Designing a nanobody against signal peptidase I

The target is signal peptidase I from Lachnotalea glycerini, possibly just one domain of the protein. Enzymes of this family cut signal peptides from exported proteins. The site combines a helical stretch near the start of the chain with neighboring strands and loops, and mixes hydrophobic side chains with charged ones, chiefly lysines.

Target sequence: MQDGRFDLDSSSAKDFMSFLFEKKKINKIKIIGKSMEPTIMKGEVVRFENDISNLKVGDIVLFFNKDHLTTHRICEIILNYNTKYYITRGDSENSGVEKIKEEIILGKVLL

Starting nanobody (VHH) sequence: EVQLVESGGGLVQAGGSLRLSCVASGITLKDHLMAWYRQPPGNERDWVATIYGDDSRSADSVKGRFTVSRDNAKNTLYLQMNSLEPEDTATYYCWDLQENIWGQGTLVTVSS

Here is the predicted structure of the unmutated complex.
């Protein structure tokens, strides 16, 4: 994940997210990384909900950033020039940090 | 173990057609959200089309030209590509969102 990606507008992610919202039947995903360990273990199937209207610091979000799916925790919410940004990080040591917009967030993880 | 294997890529002239296949093992395709993505040379991966059950949606850049479909008996996802343009040149990948796994890709080259 690159720092320059926090300003990236991805029409592909928005279209994919719209499809998921329209179906509302997609509510589980397999976690293949270790960045959320020990909170979410590699290989664990997690549930998520598509309602992201009330995201807050501490929530775990599923987002699609270009060509990979990431599940990370919101550490900070920033409002900058009418644009809301979410700062996300995995729970494991040395996890990278992302700055993302709501439009690439697919859902909120339900623990 | 879940595996996805793409095939059907190759060299085709502009205006031509190709059908790509993605054969799945370890899952039942009809129960999974599946997508096609493509990576043009030197560029990022771009979404092409998504299918879930009987519903599908395609990116605006390929709408009307590309059709995603599924053959449940063969557990195979298809991408029918018509009216191909040089800009469609890319490596095409299938993706299972729920298993979060990608195929290795199949190269499509569209010559003018």
């Amino acid at each position: 994940m690159q720092d320059g990606r926090f300003d990236l507008d991805s029409s592909s992610a928005k279209d994919f997210m719209s499809f998921l919202f329209e179906k509302k039947k997609i509510n589980k995903i397999k976690i293949i990384g270790k960045s959320m360990e020990p909170t979410i273990m590699k290989g664990e199937v997690v549930r998520f909900e598509n309602d992201i209207s009330n995201l807050k610091v501490g929530d775990i979000v599923l987002f699609f950033n270009k060509d990979h799916l990431t599940t990370h925790r919101i550490c900070e919410i920033i409002l900058n020039y009418n644009t809301k940004y979410y700062i996300t990080r995995g729970d494991s040591e040395n996890s990278g940090v992302e700055k993302i917009k709501e439009e690439i967030i697919l859902g909120k993880v339900l623990l | 173990e879940v595996q996805l294997v793409e095939s059907g890529g190759g060299l085709v002239q502009a205006g031509g057609s190709l059908r790509l296949s993605c054969v799945a093992s370890g899952i039942t395709l009809k129960d999974h959200l599946m997508a096609w993505y493509r990576q043009p040379p030197g560029n990022e991966r771009d979404w092409v089309a998504t299918i879930y059950g009987d519903d599908s949606r395609s990116a605006d850049s390929v709408k009307g030209r590309f059709t995603v479909s599924r053959d449940n008996a063969k557990n195979t996802l298809y991408l029918q590509m018509n009216s191909l343009e040089p800009e469609d040149t890319a490596t095409y990948y299938c993706w299972d969102l729920q298993e979060n796994i990608w195929g290795q890709g199949t190269l499509v080259t569209v010559s003018s």

Every structure and outcome here is a computed prediction, and none comes from an assay. Residues are numbered sequentially along each chain, not by an antibody scheme. Each step mutates the incumbent, the best nanobody so far, and is judged against it.

What does Y52F do to the starting design? The binder's Y52, in CDR2, rests against the target's F19, K23 and I26. The mutation is predicted to weaken binding. The variant has no reliable placement on the target, so the contacts cannot show why the missing hydroxyl would matter.

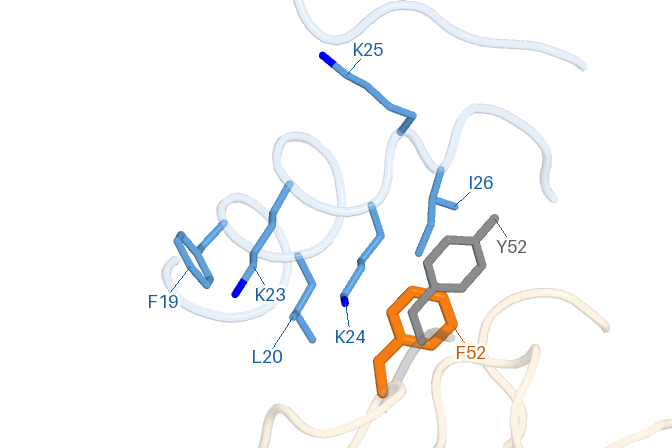
Y52F near the target's F19, K23 and I26, with the old side chain in gray, the new one in orange and target residues in blue. Each close-up shows one of several predicted models, with close polar atoms joined by dashes; only those that persist from model to model count as bonds in the text.

How does L33P+Y52W+D55Y fare? In CDR1, L33 touches the target's F16, F19, L20 and I26. In CDR2, Y52 touches F19, K23 and I26, and D55 forms a salt bridge with K23. Predicted binding is much weaker, and the pose is uncertain. Proline may strain the backbone, the larger rings may crowd the site, or the lost charge may matter, but these effects cannot be separated.

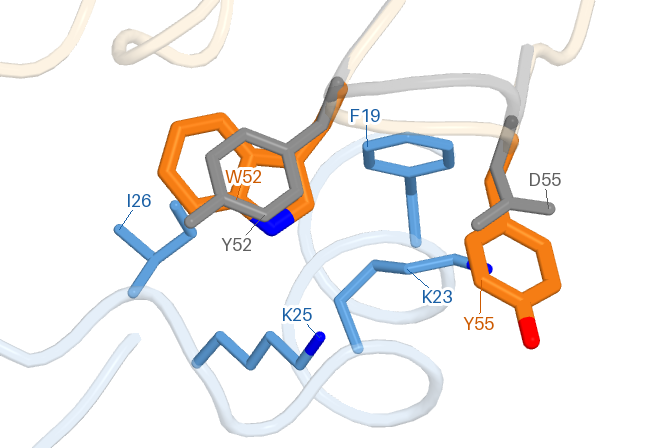
Y52W and D55Y, overlaid on the earlier pose, with the target's F19, K23, K25 and I26.

What about I51V? This CDR2 isoleucine only grazes the target's F19. The variant is expected to be a much weaker binder and has no dependable pose. So marginal a contact does not explain this, though I51 may support the loop from within the nanobody.

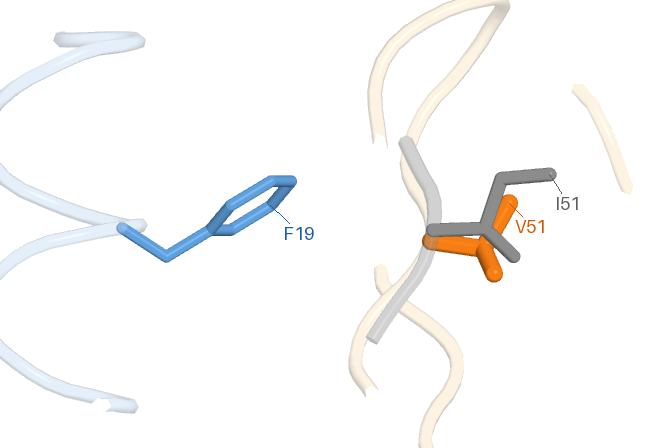
I51V, overlaid on the earlier pose, with the target's F19.

What follows from D55Q? The binder's D55 pairs its negative charge with the target's K23. The mutation is expected to hurt binding. The resulting pose is unclear, but a neutral amide cannot form a salt bridge, which is a plausible cause.

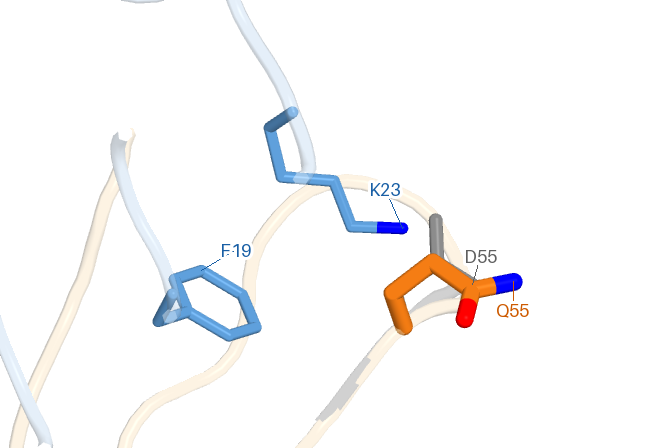
D55Q, overlaid on the earlier pose, with the target's F19 and K23.

How does the interface respond to L97Y? L97, in CDR3, lies against the target's hydrophobic F16, L20 and L69. Predicted binding is weaker. No trustworthy pose emerges, although a hydroxyl may be hard to accommodate among such nonpolar neighbors.

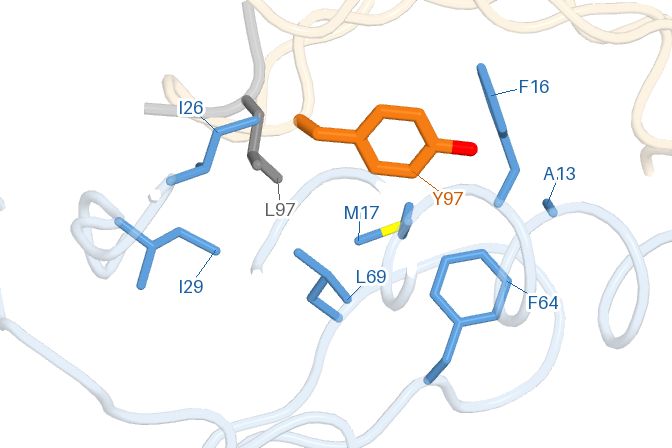
L97Y with target residues including F16, M17, F64 and L69.

What comes of L33I+Y52E+Q98F? L33 and Y52 touch the target around F19 and I26, while Q98, in CDR3, makes a backbone-to-backbone hydrogen bond with the target's K30. Predicted binding is about the same, so the starting design stays. I33 meets the target's L20, F21 and I26, and E52 touches L20 and forms a salt bridge with K24. F98 keeps the backbone bond and adds K28 and I29, while the framework's W102 reaches the target's D67. Gains and losses may cancel.

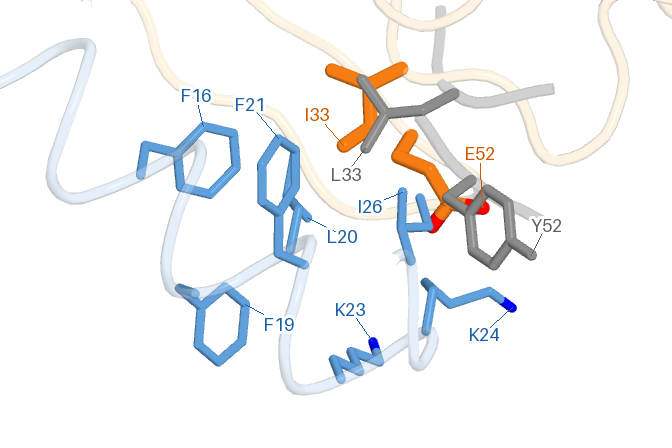
L33I and Y52E with target residues including L20, F21, K24 and I26.

And L97F? The leucine being replaced again contacts the target's F16, L20 and L69. This variant is expected to be a much stronger binder and becomes the incumbent. F97 settles among the target's M17, F21, I26, I29, F48, L62 and L69, and the binder's L33 gains F21. The ring appears to fill a hydrophobic pocket between helix and strands, without tyrosine's polar tip. CDR2 also sits differently in this design, with Y52 and D55 now reaching the target's L20 and K24.

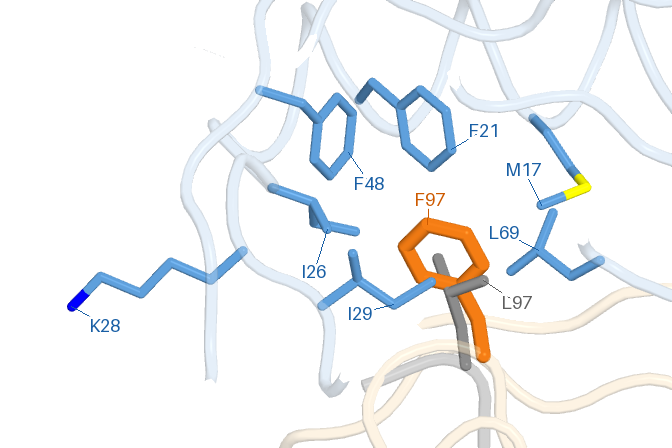
L97F with target residues including M17, F21, I29, F48 and L69.

What is the effect of T50E? In the incumbent, this CDR2 threonine touches the target's F16. The mutation is predicted to weaken binding sharply. E50 contacts F19 instead and makes no salt bridge with the target, so the likely cost is an unpaired charge against an aromatic surface.

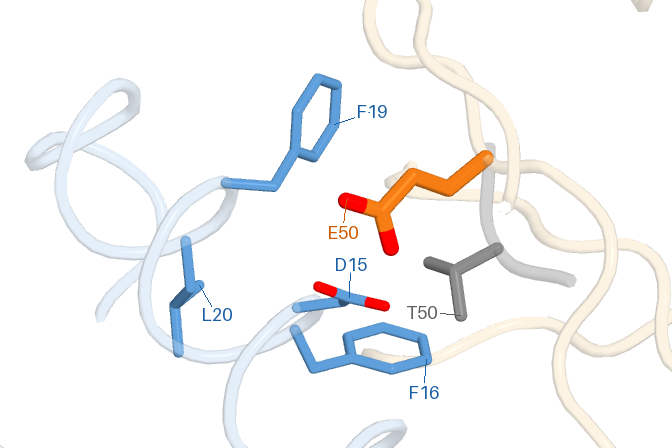
T50E with the target's D15, F16, F19 and L20.

Where does F97R lead? The binder's F97 occupies the pocket lined by the target's F21, I29, F48 and their neighbors. Predicted binding is far weaker. The variant cannot be placed with confidence, and burying a positive charge in that oily pocket would probably be costly.

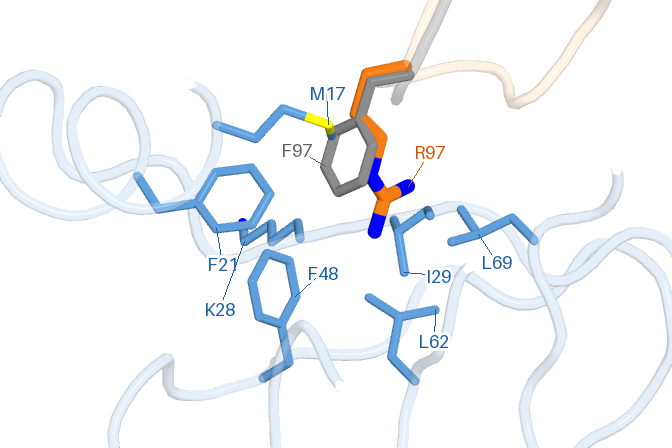
F97R, overlaid on the earlier pose, with target residues including F21, I29, F48 and L69.

What does Y52F do now that F97 is present? Y52 lies against the target's L20, K24 and I26. Predicted binding is essentially unchanged, and the incumbent keeps its tyrosine. F52 touches the same residues, suggesting that the hydroxyl is dispensable in this pose. The same mutation was expected to hurt in the starting design, so its effect depends on its surroundings.

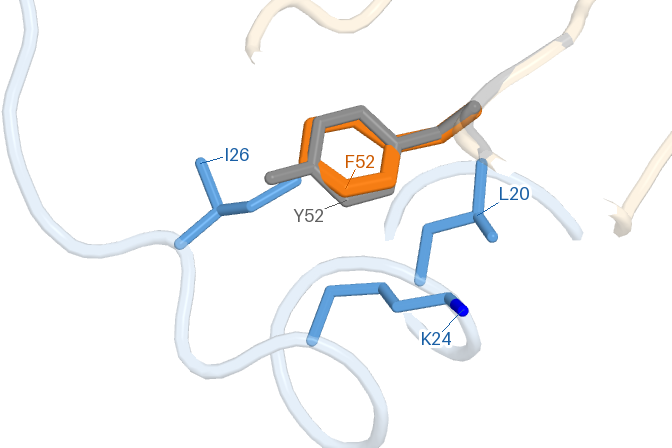
Y52F with the target's L20, K24 and I26.

How does R57S turn out? The arginine, in CDR2, leans on the target's F16. The variant is expected to be a weaker binder. S57 still touches F16, and the framework's R45 gains a salt bridge with the target's D67. These contacts do not explain the loss, though serine may cover the aromatic ring less fully.

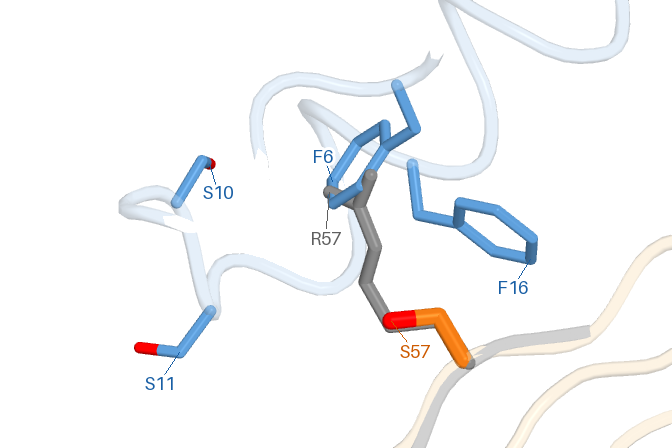
R57S with the target's F6, S10, S11 and F16.

What happens with L33I+F97M+Q98L? L33 contacts the target's M17, L20, F21 and I26, F97 fills the pocket, and Q98 bonds to the backbone of K30. The combination is expected to hurt binding badly. I33 loses M17, while L98 keeps the backbone bond and touches K28. M97 retains only M17, F21 and I29 of the pocket. Poorer filling is a reasonable suspect, but no mutation is isolated here.

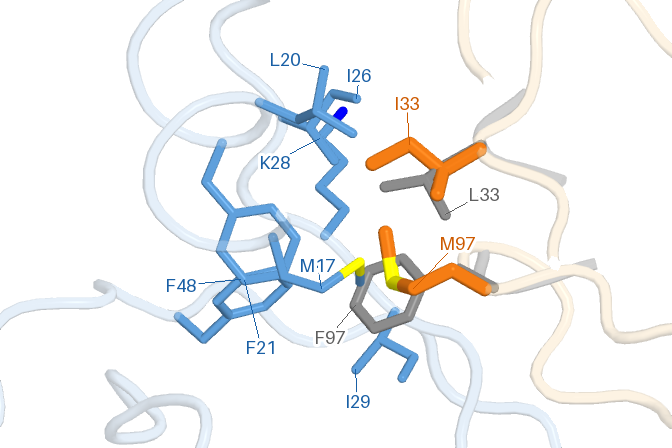
F97M and L33I with target residues including M17, F21, I29 and F48.

What does N100Q change? This CDR3 asparagine touches the target's I32 and L69. The mutation is predicted to strengthen binding and joins L97F in the incumbent. Q100 keeps those neighbors and also reaches I29, probably thanks to its extra methylene. Elsewhere the binder's Y37 gains the target's D67, while W95 loses L69 and F97 loses M17 and L62, so the interface readjusts as well.

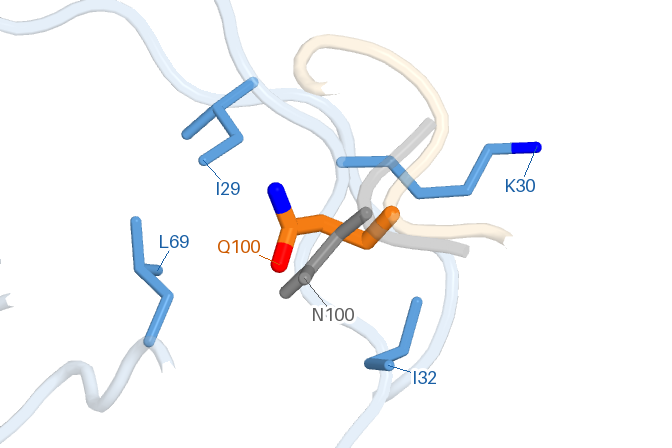
N100Q with the target's I29, K30, I32 and L69.

How does Y52S+F97L+Q100D compare? Y52 contacts the target's L20, K24 and I26, F97 contacts F21, I26, I29, F48 and L69, and Q100 contacts I29, I32 and L69. Predicted binding is much weaker. S52 is left with L20, L97 with M17 and D100 with I32. The binder's W95 trades M17 for L69, and Q98 picks up I26. All the replacements are smaller and probably leave gaps, though their shares of the loss are unknown.

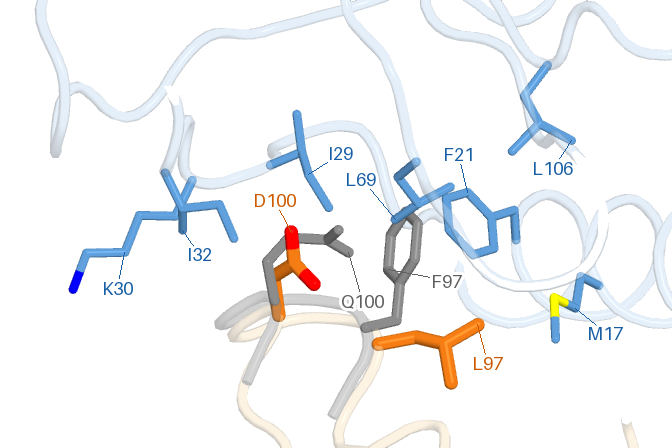
F97L and Q100D with target residues including M17, F21, I29, I32 and L69.

What is the result of D55W? The binder's D55 touches the target's L20 and forms salt bridges with K23 and K24. The mutation is predicted to weaken binding. W55 lies against F19, L20 and K23 but cannot pair with either charge, and the framework's D46 loses its salt bridge with the target's K66. As with glutamine earlier, removing the acid seems to be the problem.

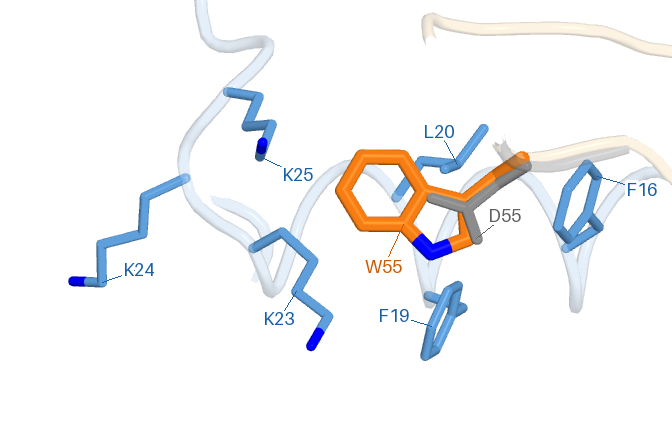
D55W with target residues including F19, L20, K23 and K24.

How does Y52F+D55E+Q98F perform? Y52 rests on the target's L20, K24 and I26, D55 pairs with K23 and K24, and Q98 bonds to the K30 backbone. The variant is expected to be a stronger binder, and all three mutations enter the incumbent.

F52 keeps the tyrosine's neighbors. E55 touches the target's F19 and L20 and holds the salt bridge with K23, while the binder's D54 now pairs with K24. F98 preserves the backbone bond and spreads over the target's K28, I29, K30 and V45. The binder's W95 also gains L69, and E99 lies against K30. Broader nonpolar contact with the charge pairing intact may account for the gain, but no single mutation can be credited.

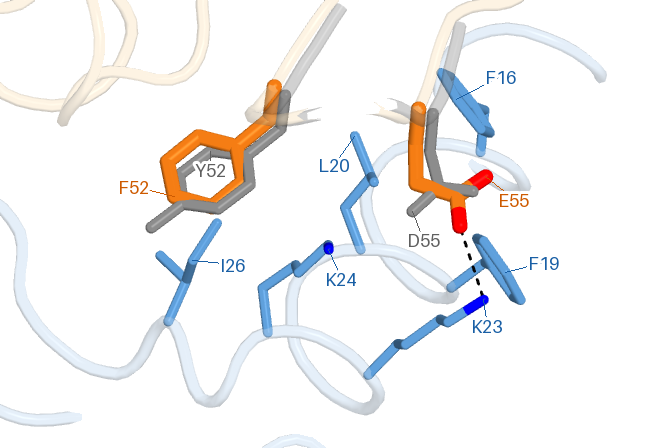
D55E and Y52F with target residues including F19, L20, K23, K24 and I26.

What about the reversal Q100N? In this incumbent, Q100 touches the target's I29, I32 and L69 and hydrogen-bonds to the backbone of K30. Predicted binding is far weaker. N100 loses I29 and the hydrogen bond, and the binder's F98 leaves K28, I29 and K30 for I26. The shorter amide seems unable to reach the strand, which may unsettle its neighbor in the loop.

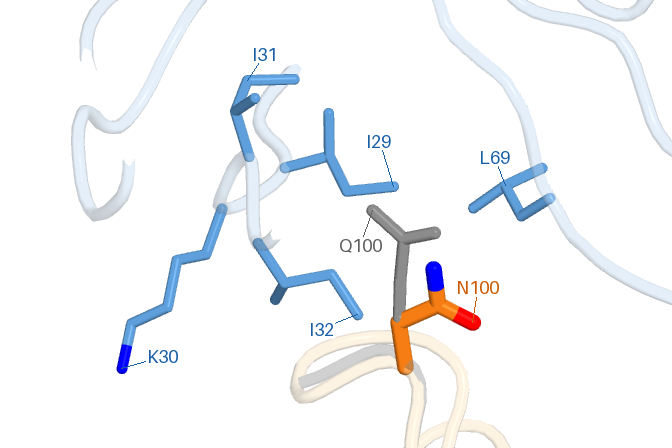
Q100N with the target's I29, K30, I31, I32 and L69.

What does F97Y do? The binder's F97 is enclosed by the target's F21, I29, F48 and L69. Adding the hydroxyl is predicted to weaken binding greatly. The pose shifts, leaving Y97 against M17, F64 and D67. The binder's F52 and E55 pick up the target's K25, while L33, E44 and R45 lose contact with the target's L20, K66 and D67, respectively. The pocket appears to reject a polar tip, consistent with L97Y.

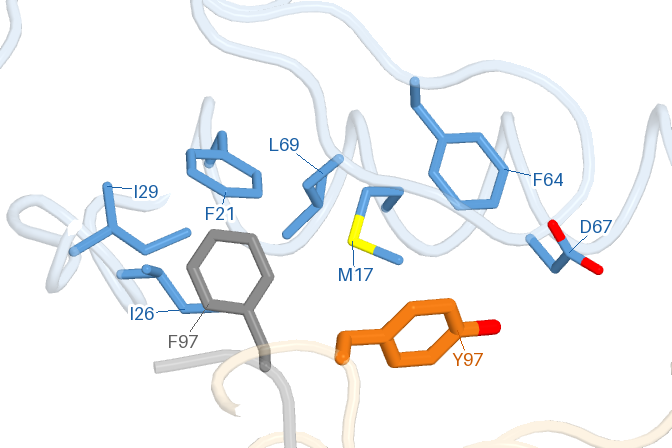
F97Y with target residues including M17, F21, I29, F64, D67 and L69.

How does F52I fare? The CDR2 ring spans the target's L20, K24 and I26. The mutation is expected to hurt binding considerably. I52 retains only I26, and salt bridges disappear between the binder's D54 and the target's K24, and between the binder's E44 and the target's K66. Hydrophobicity alone seems insufficient, since tyrosine, phenylalanine and even glutamate reach L20 and K24 while the branched isoleucine does not.

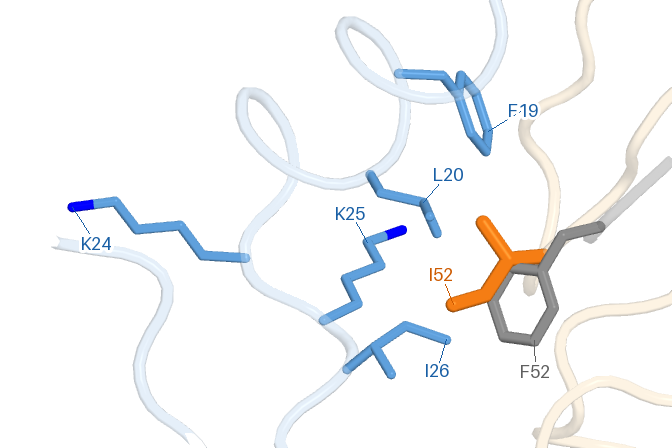
F52I with the target's F19, L20, K24, K25 and I26.

The best design overall carries Y52F+D55E+L97F+Q98F+N100Q. It is expected to be a much stronger binder than the starting nanobody, and its interface is modelled with confidence.

Final nanobody sequence: EVQLVESGGGLVQAGGSLRLSCVASGITLKDHLMAWYRQPPGNERDWVATIFGDESRSADSVKGRFTVSRDNAKNTLYLQMNSLEPEDTATYYCWDFFEQIWGQGTLVTVSS

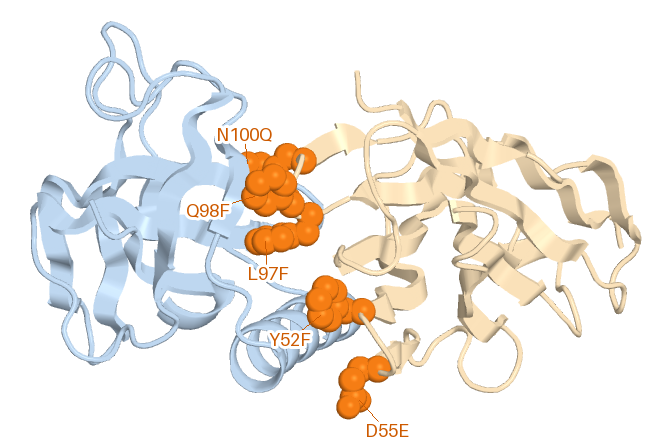
The final complex, with the target in pale blue, the binder in pale orange and side chains that differ from the start as orange spheres.

So what does this target want from a binder? Above all, the predictions favor phenylalanine at binder position 97, in the pocket formed by the target's F21, I29, F48 and L69. They also favor glutamine at 100, long enough to reach the target's I29 and K30 backbone. Position 98 bonds to that backbone too, and phenylalanine there adds nonpolar contact, though it was never tested alone.

Along the target's helix, the predictions favor an aromatic ring at binder position 52 across L20, K24 and I26, and an acid at 55 facing K23. The binder's L33, T50, I51 and R57 are best retained. Salt bridges from the binder's D54 to K24, E99 to K30, and E44 and D46 to K66 complete the modelled interface, although those binder positions were not varied.

The predictions argue against a hydroxyl, a charge or a smaller side chain at binder position 97, a shorter one at 100, isoleucine at 52, glutamate at 50 and loss of the acid at 55.